Mutating a nanobody against a bacterial DUF4913 protein

Our target is a bacterial DUF4913 domain-containing protein, with this sequence: MNDWGDDEPGIDAEPFDVDDEPASPRERREPGSIFGVDLGELTSDLVAVSFQKAIRKQVTAVVSQAVEQAVTDALDEDVLDDLRIRVETAADDAVAQQLAAIDDAPEPEETDPPLYYGSVDEFVREYLIGAYRRRIDGQQRVWAAAWWEYDEAVIRLDALWRAWEKLRQDPSTGMSVWWRDHADHHMGVLFSPDGPFAGVKETDENRNKKGEPLPYTAPPEGLFPDERETAA

Here is the starting nanobody, numbered sequentially along its chain: DVQLQASGGGSVQAGGSLRLSCVASQNIIIFFLMGWYRQVPGSQRERVALIRNGNKAYAGSVEGRFTISRDNAKNSIYLQMNNLKPEDSAVYYCRAGFGDGYWGQGTQVTVSS

The predicted pose of the binder on its target:
């Protein structure tokens, strides 16, 4: 069930429905509500989002240009020499701090909730391939067991994992948002026969039967280190 | 349409060192996964080293001897090969991108006893 109308951001056409279809845009009515969506509120929300996006784009451009100029102006030989000294001093201090921390240093305070999964690989292996089961026949849906060999897949699956880590903390709508707005979208793109896995070998390792987990082959050790451990 | 140019191969005696370089025609910042592969005639290409966001993975046969690195400012990745063995003789290829990816032309490494 992925009859999704084409949308301007991300030109790929994969509707997961807000609902089947709102009323015609030219039929605006003040208390109008179509399929649980207030058309007046939706219009106001879309304008606000578009305005904020446009402002952020302009601010980002100005900030980026100013930073690049300031860095260019500041990086002469004397500044670079001073920076080298500061880096060396910081490295020496960090070593000394680590040696002292071997004894009894207090643990730093955490500012973020702990990750449930330590890497995108653990998330894919332990959760996603079992939770998002689809028949992979190499025709209607394609998938690579060695998903980590595909840059776009890694980028999308990492984003999907990070969204899961945030949204799982909202017990009311978090997982509904994750499924609708993140999982269905990214998995729809990944499964597409002309998507990131187009041209994957049509072998049994990249196929499954109805009801089975998605195919999986572990990445080389070290490619996705456990981020829960690196923070320590 | 990304072009990768590998260089730095050559002949060396066992125990020697070589440093391979791979220069891209475009900014490599758009590639998350890059790496080095090698192939002996009659065999499949094998992964030697991968780098992703600073994280590195190596084939067991080269771990501890080879080091992959990446320099976005120079649009390059490198493979420092130390303590070379005759078994390391192969054509070495760099790779970047998704799907079948982009491959460099190979550079021959020959390690003699």
């Amino acid at each position: 069930m992925n009859d999704w109308g084409d949308d301007e951001p991300g030109i790929d056409a994969e509707p997961f429905d807000v609902d089947d279809e709102p009323a015609s845009p030219r039929e605006r009515r003040e208390p109008g509500s179509i399929f649980g969506v207030d058309l007046g509120e939706l219009t106001s929300d879309l304008v606000a989002v578009s305005f904020q996006k446009a402002i952020r784009k302009q601010v980002t451009a100005v900030v980026s240009q100013a930073v690049e100029q300031a860095v260019t102006d500041a990086l002469d030989e004397d500044v670079l020499d001073d920076l080298r000294i500061r880096v060396e001093t910081a490295a020496d201090d960090a070593v000394a701090q680590q040696l002292a921390a071997i004894d009894d240093a207090p643990e730093p305070e955490e500012t973020d909730p702990p990750l449930y999964y330590g890497s995108v690989d653990e998330f894919v292996r332990e959760y996603l391939i079992g939770a998002y089961r689809r028949r992979i026949d190499g025709q209607q849906r394609v998938w690579a067991a060695a998903w980590w060999e595909y840059d776009e897949a890694v980028i999308r699956l990492d984003a999907l994992w990070r969204a899961w880590e945030k949204l799982r903390q909202d017990p009311s709508t978090g997982m509904s948002v994750w499924w609708r707005d993140h999982a269905d979208h990214h998995m729809g793109v990944l499964f597409s026969p002309d998507g990131p896995f187009a041209g994957v070998k049509e072998t049994d390792e990249n196929r499954n039967k109805k009801g089975e987990p998605l195919p999986y082959t572990a990445p080389p050790e070290g490619l996705f280190p456990d981020e829960r451990e690196t923070a320590a | 349409d990304v072009q990768l140019q590998a260089s730095g191969g050559g002949s060396v005696q066992a125990g020697g060192s070589l440093r391979l370089s791979c220069v891209a025609s475009q900014n490599i910042i758009i590639f998350f996964l890059m790496g080095w592969y090698r192939q002996v005639p009659g065999s499949q290409r094998e992964r030697v080293a991968l780098i992703r966001n600073g994280n590195k993975a190596y084939a067991g046969s080269v771990e501890g001897r080879f080091t992959i690195s990446r320099d976005n400012a120079k649009n390059s990745i490198y493979l420092q090969m130390n303590n070379l063995k005759p078994e390391d003789s192969a054509v070495y290829y760099c790779r970047a991108g998704f799907g079948d990816g982009y491959w460099g032309q190979g550079t021959q490494v020959t390690v003699s006893s």

The structures and effects on binding that follow are a model's best guesses, and none has been measured.

We begin with L33Y, in the nanobody's CDR1, and predicted binding is weaker. In the starting design, our template for now, L33 lies against the target's E149 and L223, and its backbone hydrogen bonds to D151. With tyrosine, the model cannot place the nanobody reliably. Perhaps the ring is too bulky, and we keep leucine.

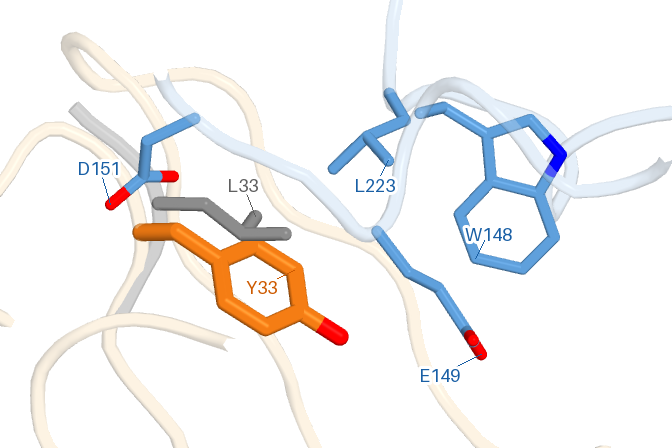
L33Y, with the old side chain in gray, the new one in orange, and target residues W148, E149, D151 and L223 in blue. In every panel, a dashed line is a polar contact in that particular model; the description keeps to bonds found in a majority of the models.

Next comes F32Y+F98Y, which is predicted to destabilize the complex. In the template, F32 in CDR1 rests on the target's I155, and F98 in CDR3 on its D151. Each ring gains only a hydroxyl, yet the binding mode becomes uncertain. Burying a polar group may be costly at either site.

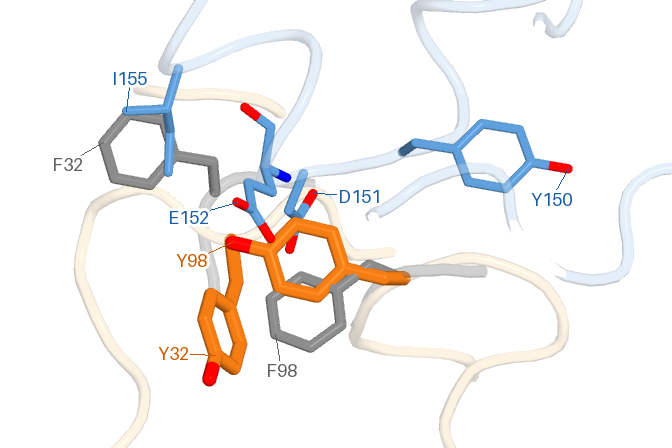
F32Y+F98Y laid onto the template's pose, with target residues Y150, D151, E152 and I155.

With R52P+F98K, the modelled interaction gets much weaker. R52, in CDR2, normally leans on the target's F224. Proline removes that reach and constrains the backbone, while lysine at 98 trades a ring for a flexible, charged chain. No dependable structure emerges to tell us which matters more.

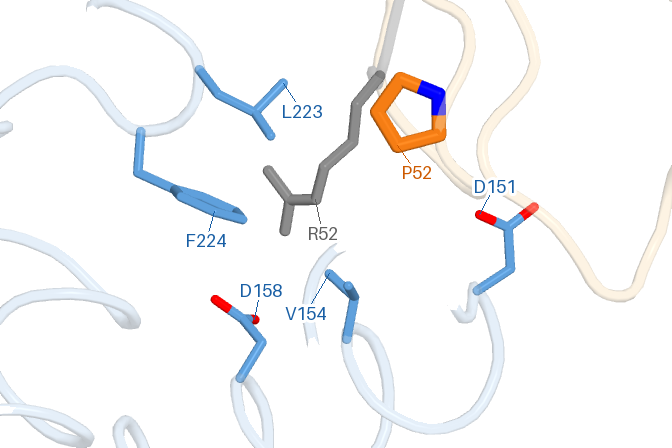
R52P among target residues D151, V154, D158, L223 and F224.

For L50H+R52S, both in CDR2, predicted binding is far weaker. The template's L50 and R52 cover the target's L223 and F224, a hydrophobic pair. Polar histidine and short serine would presumably cover them poorly, though the new complex is too uncertain to show this.

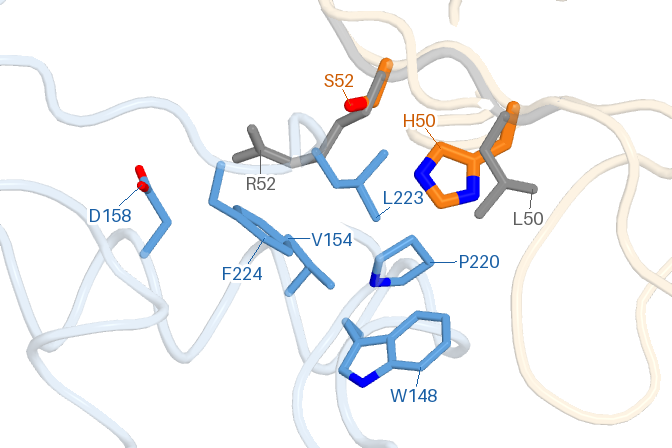
L50H+R52S laid onto the template's pose, with target residues including P220, L223 and F224.

N55W+G99M is predicted to destabilize the complex greatly. N55 in CDR2 sits against the target's L223 and P225, and G99 in CDR3 just grazes its Y150. Both replacements are much larger, and the model settles on no clear arrangement. Crowding at either position is a possible reason.

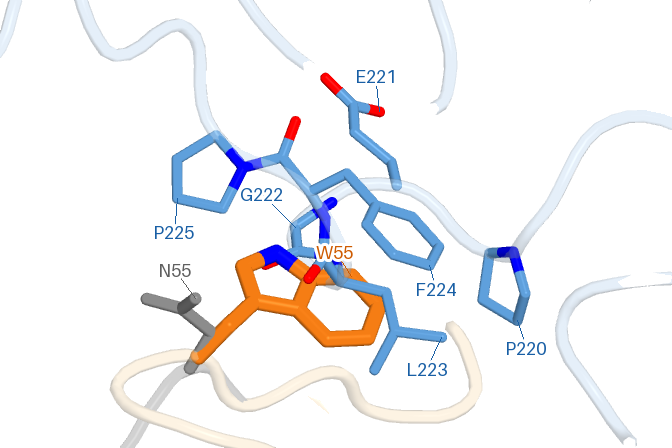
N55W laid onto the template's pose, beside target residues P220 through P225.

Now take L33F alone: the modelled interaction gets weaker. Leucine's fit against the target's E149 and L223 gives way to a doubtful placement. Phenylalanine has no hydroxyl, so the trouble it shares with tyrosine probably comes from the ring itself.

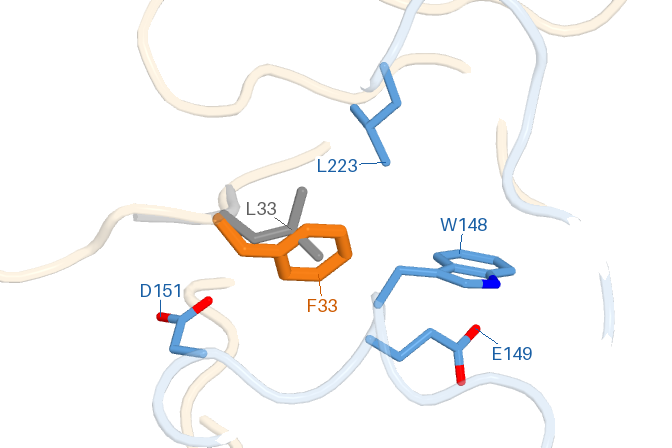
L33F laid onto the template's pose, with target residues W148, E149, D151 and L223.

R52E reverses a charge, and predicted binding is weaker. Arginine lay on the target's F224, but we cannot say with confidence where glutamate goes. The target's D158 is nearby, so an acid may be repelled, besides offering the ring less surface.

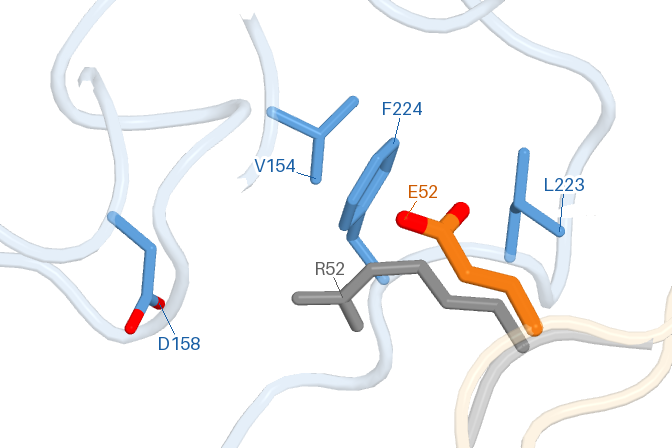
R52E with target residues V154, D158, L223 and F224.

When we make A57I, in CDR2, the modelled interaction becomes far weaker. Alanine's methyl group nestles against the target's P220 and L223, and with isoleucine no convincing complex forms in the model. The likely reading is that there is little spare room here.

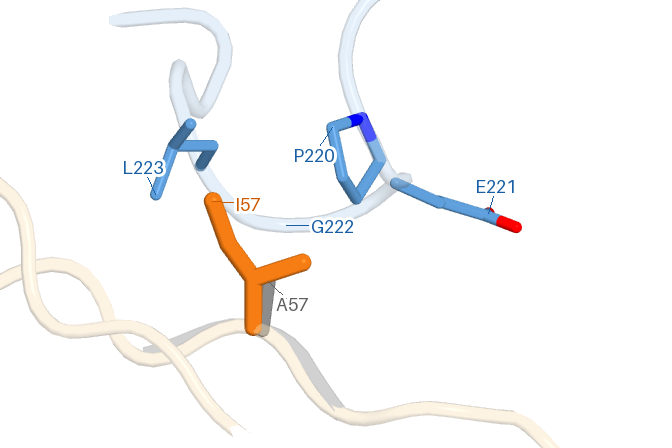
A57I laid onto the template's pose, with target residues P220, E221, G222 and L223.

Still working from the starting design, we come to F32V+G99H, and predicted binding is stronger. V32 keeps the backbone hydrogen bond to the target's D151 and the contact with I155, and now also packs against D151. Where glycine only brushed the target's Y150, H99 rests on Y150 and G199 and hydrogen bonds to the backbone of A198. The nanobody's R52 also gains a hydrogen bond to the backbone of target L223. Histidine seems to fill unused space, but either mutation could contribute. This design becomes the template.

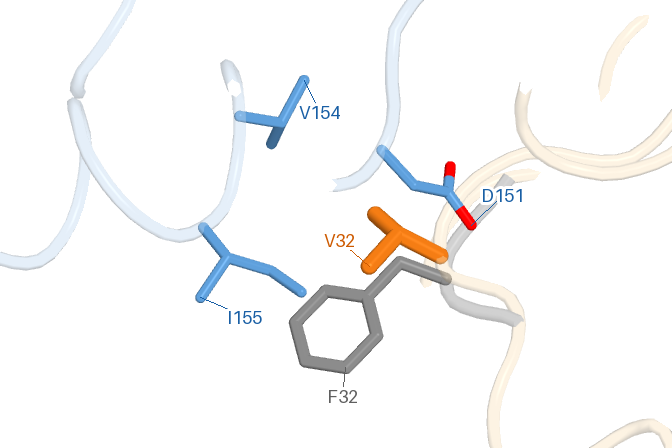
F32V with target residues D151, V154 and I155.

On that template, F31Y+L50E is predicted to destabilize the complex severely. F31 in CDR1 hardly meets the target's D151, whereas L50 lies against its P220 and L223. The new placement is unreliable. A charge on that nonpolar patch is the natural suspect, although this design does not isolate it.

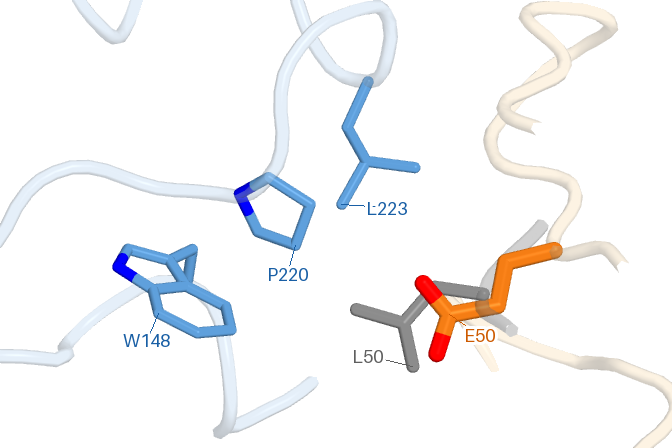
L50E with target residues W148, P220 and L223.

V32Y+K56Y gives weaker predicted binding. Y32 retains valine's contacts with the target's D151 and I155, and position 56 in CDR2 remains at the fringe, near target E221 and G222. The nanobody shifts, perhaps to accommodate a ring, but the contacts themselves do not explain the loss.

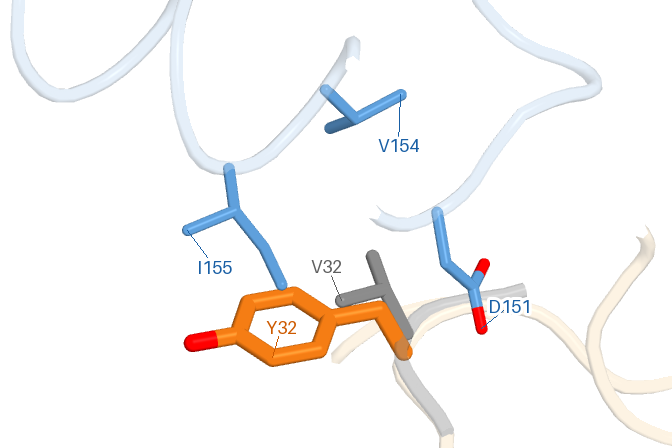
V32Y with target residues D151, V154 and I155.

With the single mutation F98L, the modelled interaction gets stronger. In this template F98 only skims the target's E149, while leucine packs against both W148 and E149, and the neighbouring H99 gains a backbone-to-backbone hydrogen bond with E149. There is a price: the nanobody's L33 loses its contact with target E149 and its bond to D151, and L50 leaves target P220. A smaller hydrophobic side chain apparently lets CDR3 settle closer. We carry L98 forward.

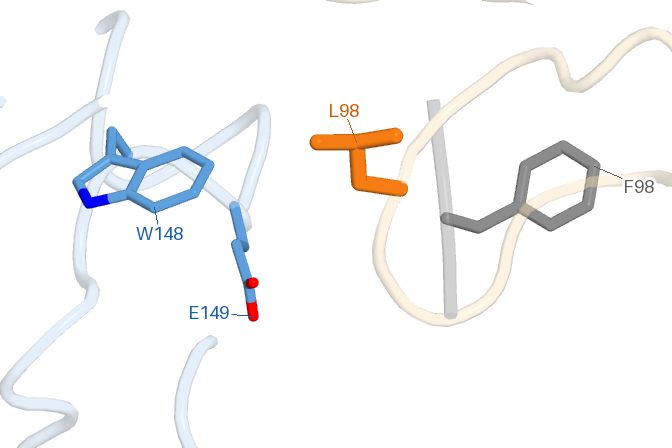
F98L with target residues W148 and E149, the old nanobody laid onto the new pose.

K56R+L98A is predicted to destabilize the complex. Arginine at 56 stays as peripheral as lysine was. A98 still reaches the target's E149 but loses W148, and as the nanobody moves, its L33 loses W148 too, while regaining the bond to target D151. Alanine is probably too short to cover the tryptophan, though K56R may play a part.

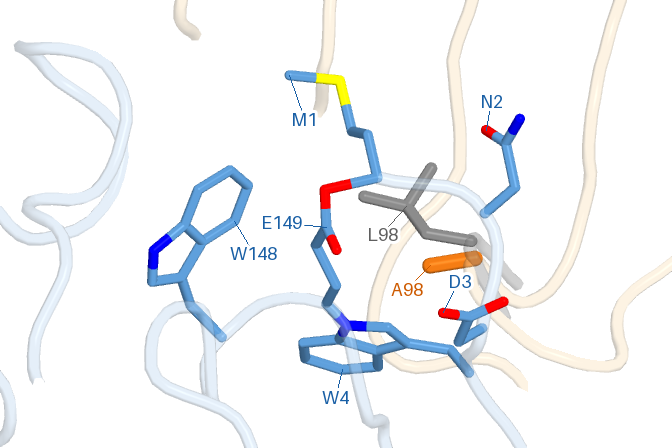
L98A with target residues W148, E149 and M1 through W4.

Back in CDR1, I29S+L33I makes predicted binding stronger. Position 29 has no consistent contact with the target before or after. L33 touched the target's W148 and L223, and I33 keeps only W148, so these contacts offer no clear explanation. Serine may suit an exposed site, or the branching of isoleucine may steady the loop. Both mutations enter the template.

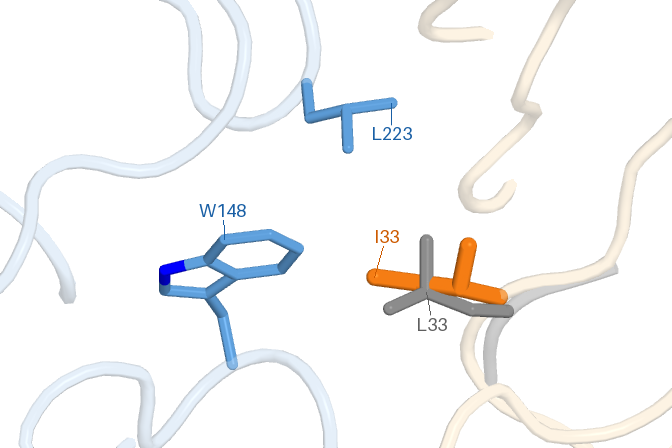
L33I with target residues W148 and L223.

For I33Y+N55I, the modelled interaction is much weaker. Y33 actually touches more than isoleucine did, adding the target's V154 and L223, a hydrogen bond to the backbone of W148, and a bond from its own backbone to D151. But I55 keeps target P225 while losing L223, the nanobody shifts, and its A57 comes away from target P220. Local gains may come at the expense of how CDR2 sits.

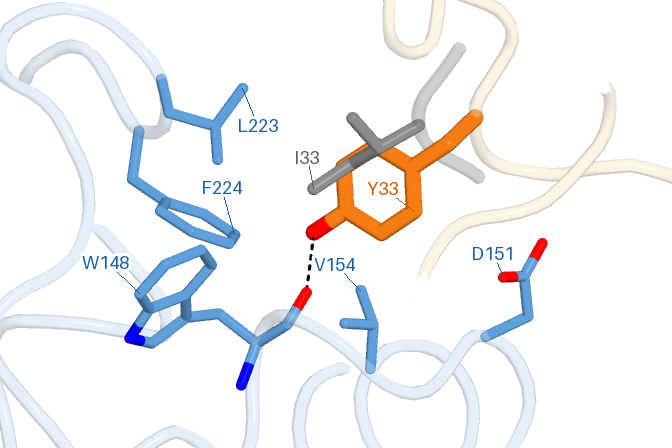
I33Y with target residues W148, D151, V154, L223 and F224.

I33Q+R52Q leaves predicted binding far weaker. Q33 scarcely reaches the target's W148, and Q52 holds on to F224 but loses both the packing and the hydrogen bond with L223. In the shifted complex, the nanobody's N55 bonds to that backbone instead, but V32 loses its bond to target D151 and its contact with V154, and A57 parts from target P220. Glutamine seems a poor substitute along this largely hydrophobic surface.

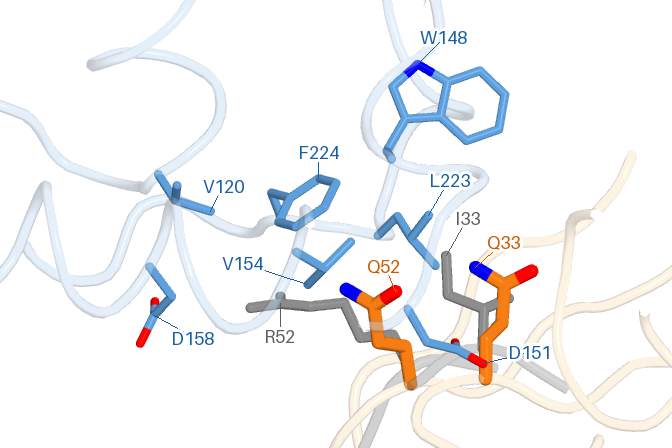
I33Q+R52Q with target residues including W148, D151, V154, L223 and F224.

V32Y+R52L is predicted to destabilize the complex by a wide margin. Y32 keeps valine's contacts. L52 lies against the target's V154, L223 and F224, but cannot make arginine's hydrogen bond to the L223 backbone. Although the nanobody's I33 and N55 pick up hydrogen bonds, L98 loses target W148 and H99 loses its bond to target Y150. Hydrophobic contact alone may be insufficient at 52, though tyrosine could share the blame.

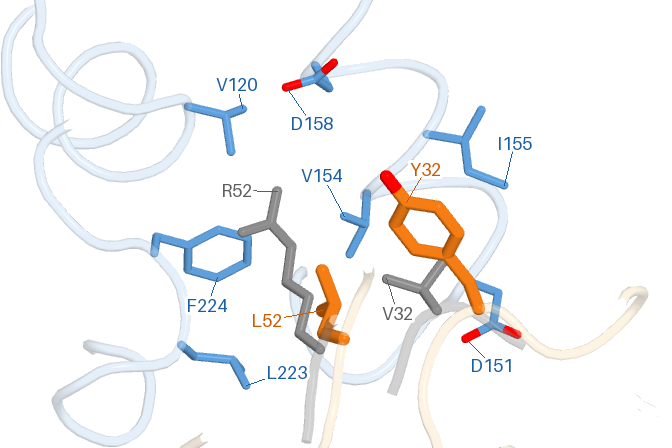
V32Y+R52L with target residues including D151, V154, I155, L223 and F224.

The best design overall is therefore I29S+F32V+L33I+F98L+G99H, with a confidently modelled interface and much stronger predicted binding than the start. Here is its sequence: DVQLQASGGGSVQAGGSLRLSCVASQNISIFVIMGWYRQVPGSQRERVALIRNGNKAYAGSVEGRFTISRDNAKNSIYLQMNNLKPEDSAVYYCRAGLHDGYWGQGTQVTVSS

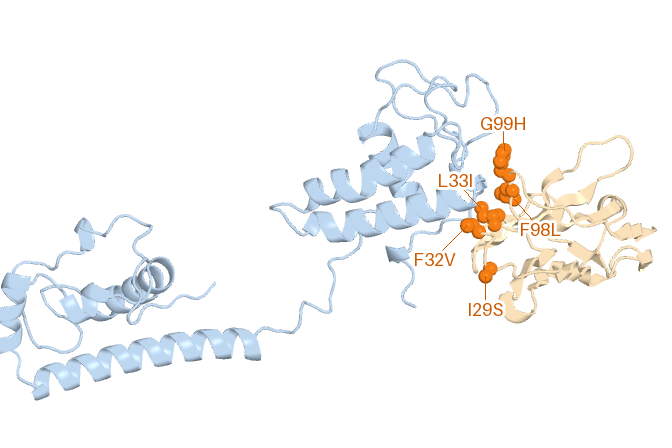
The whole final complex, with the target in pale blue, the nanobody in pale orange, and side chains that differ from the start as orange spheres.

So what does this target want from a binder? In CDR1, the predictions favor compact, branched hydrophobic residues: V32 against the target's D151, V154 and I155, with a backbone hydrogen bond to D151, and I33 against W148. In CDR3 they favor a medium-sized leucine at 98, on the target's W148 and E149, which is the only gain traced to a single mutation. Beside it they favor a histidine at 99 that packs against target Y150 and hydrogen bonds to both Y150 and the E149 backbone.

In CDR2, the predictions favor the original residues along the target's loop from P220 to P225: hydrophobic L50, modest-sized N55, tiny A57, and R52, which combines packing with a hydrogen bond to the target's backbone. They argue against rings at 33, an acid at 52 and bulk at 57. With less certainty, because the mutations came in pairs, they also discourage tyrosine at 32, polar residues at 33 and 50, large hydrophobic residues at 55, the other replacements tried at 52, and alanine at 98. Throughout, they favor side chains that let all three loops sit on the target together.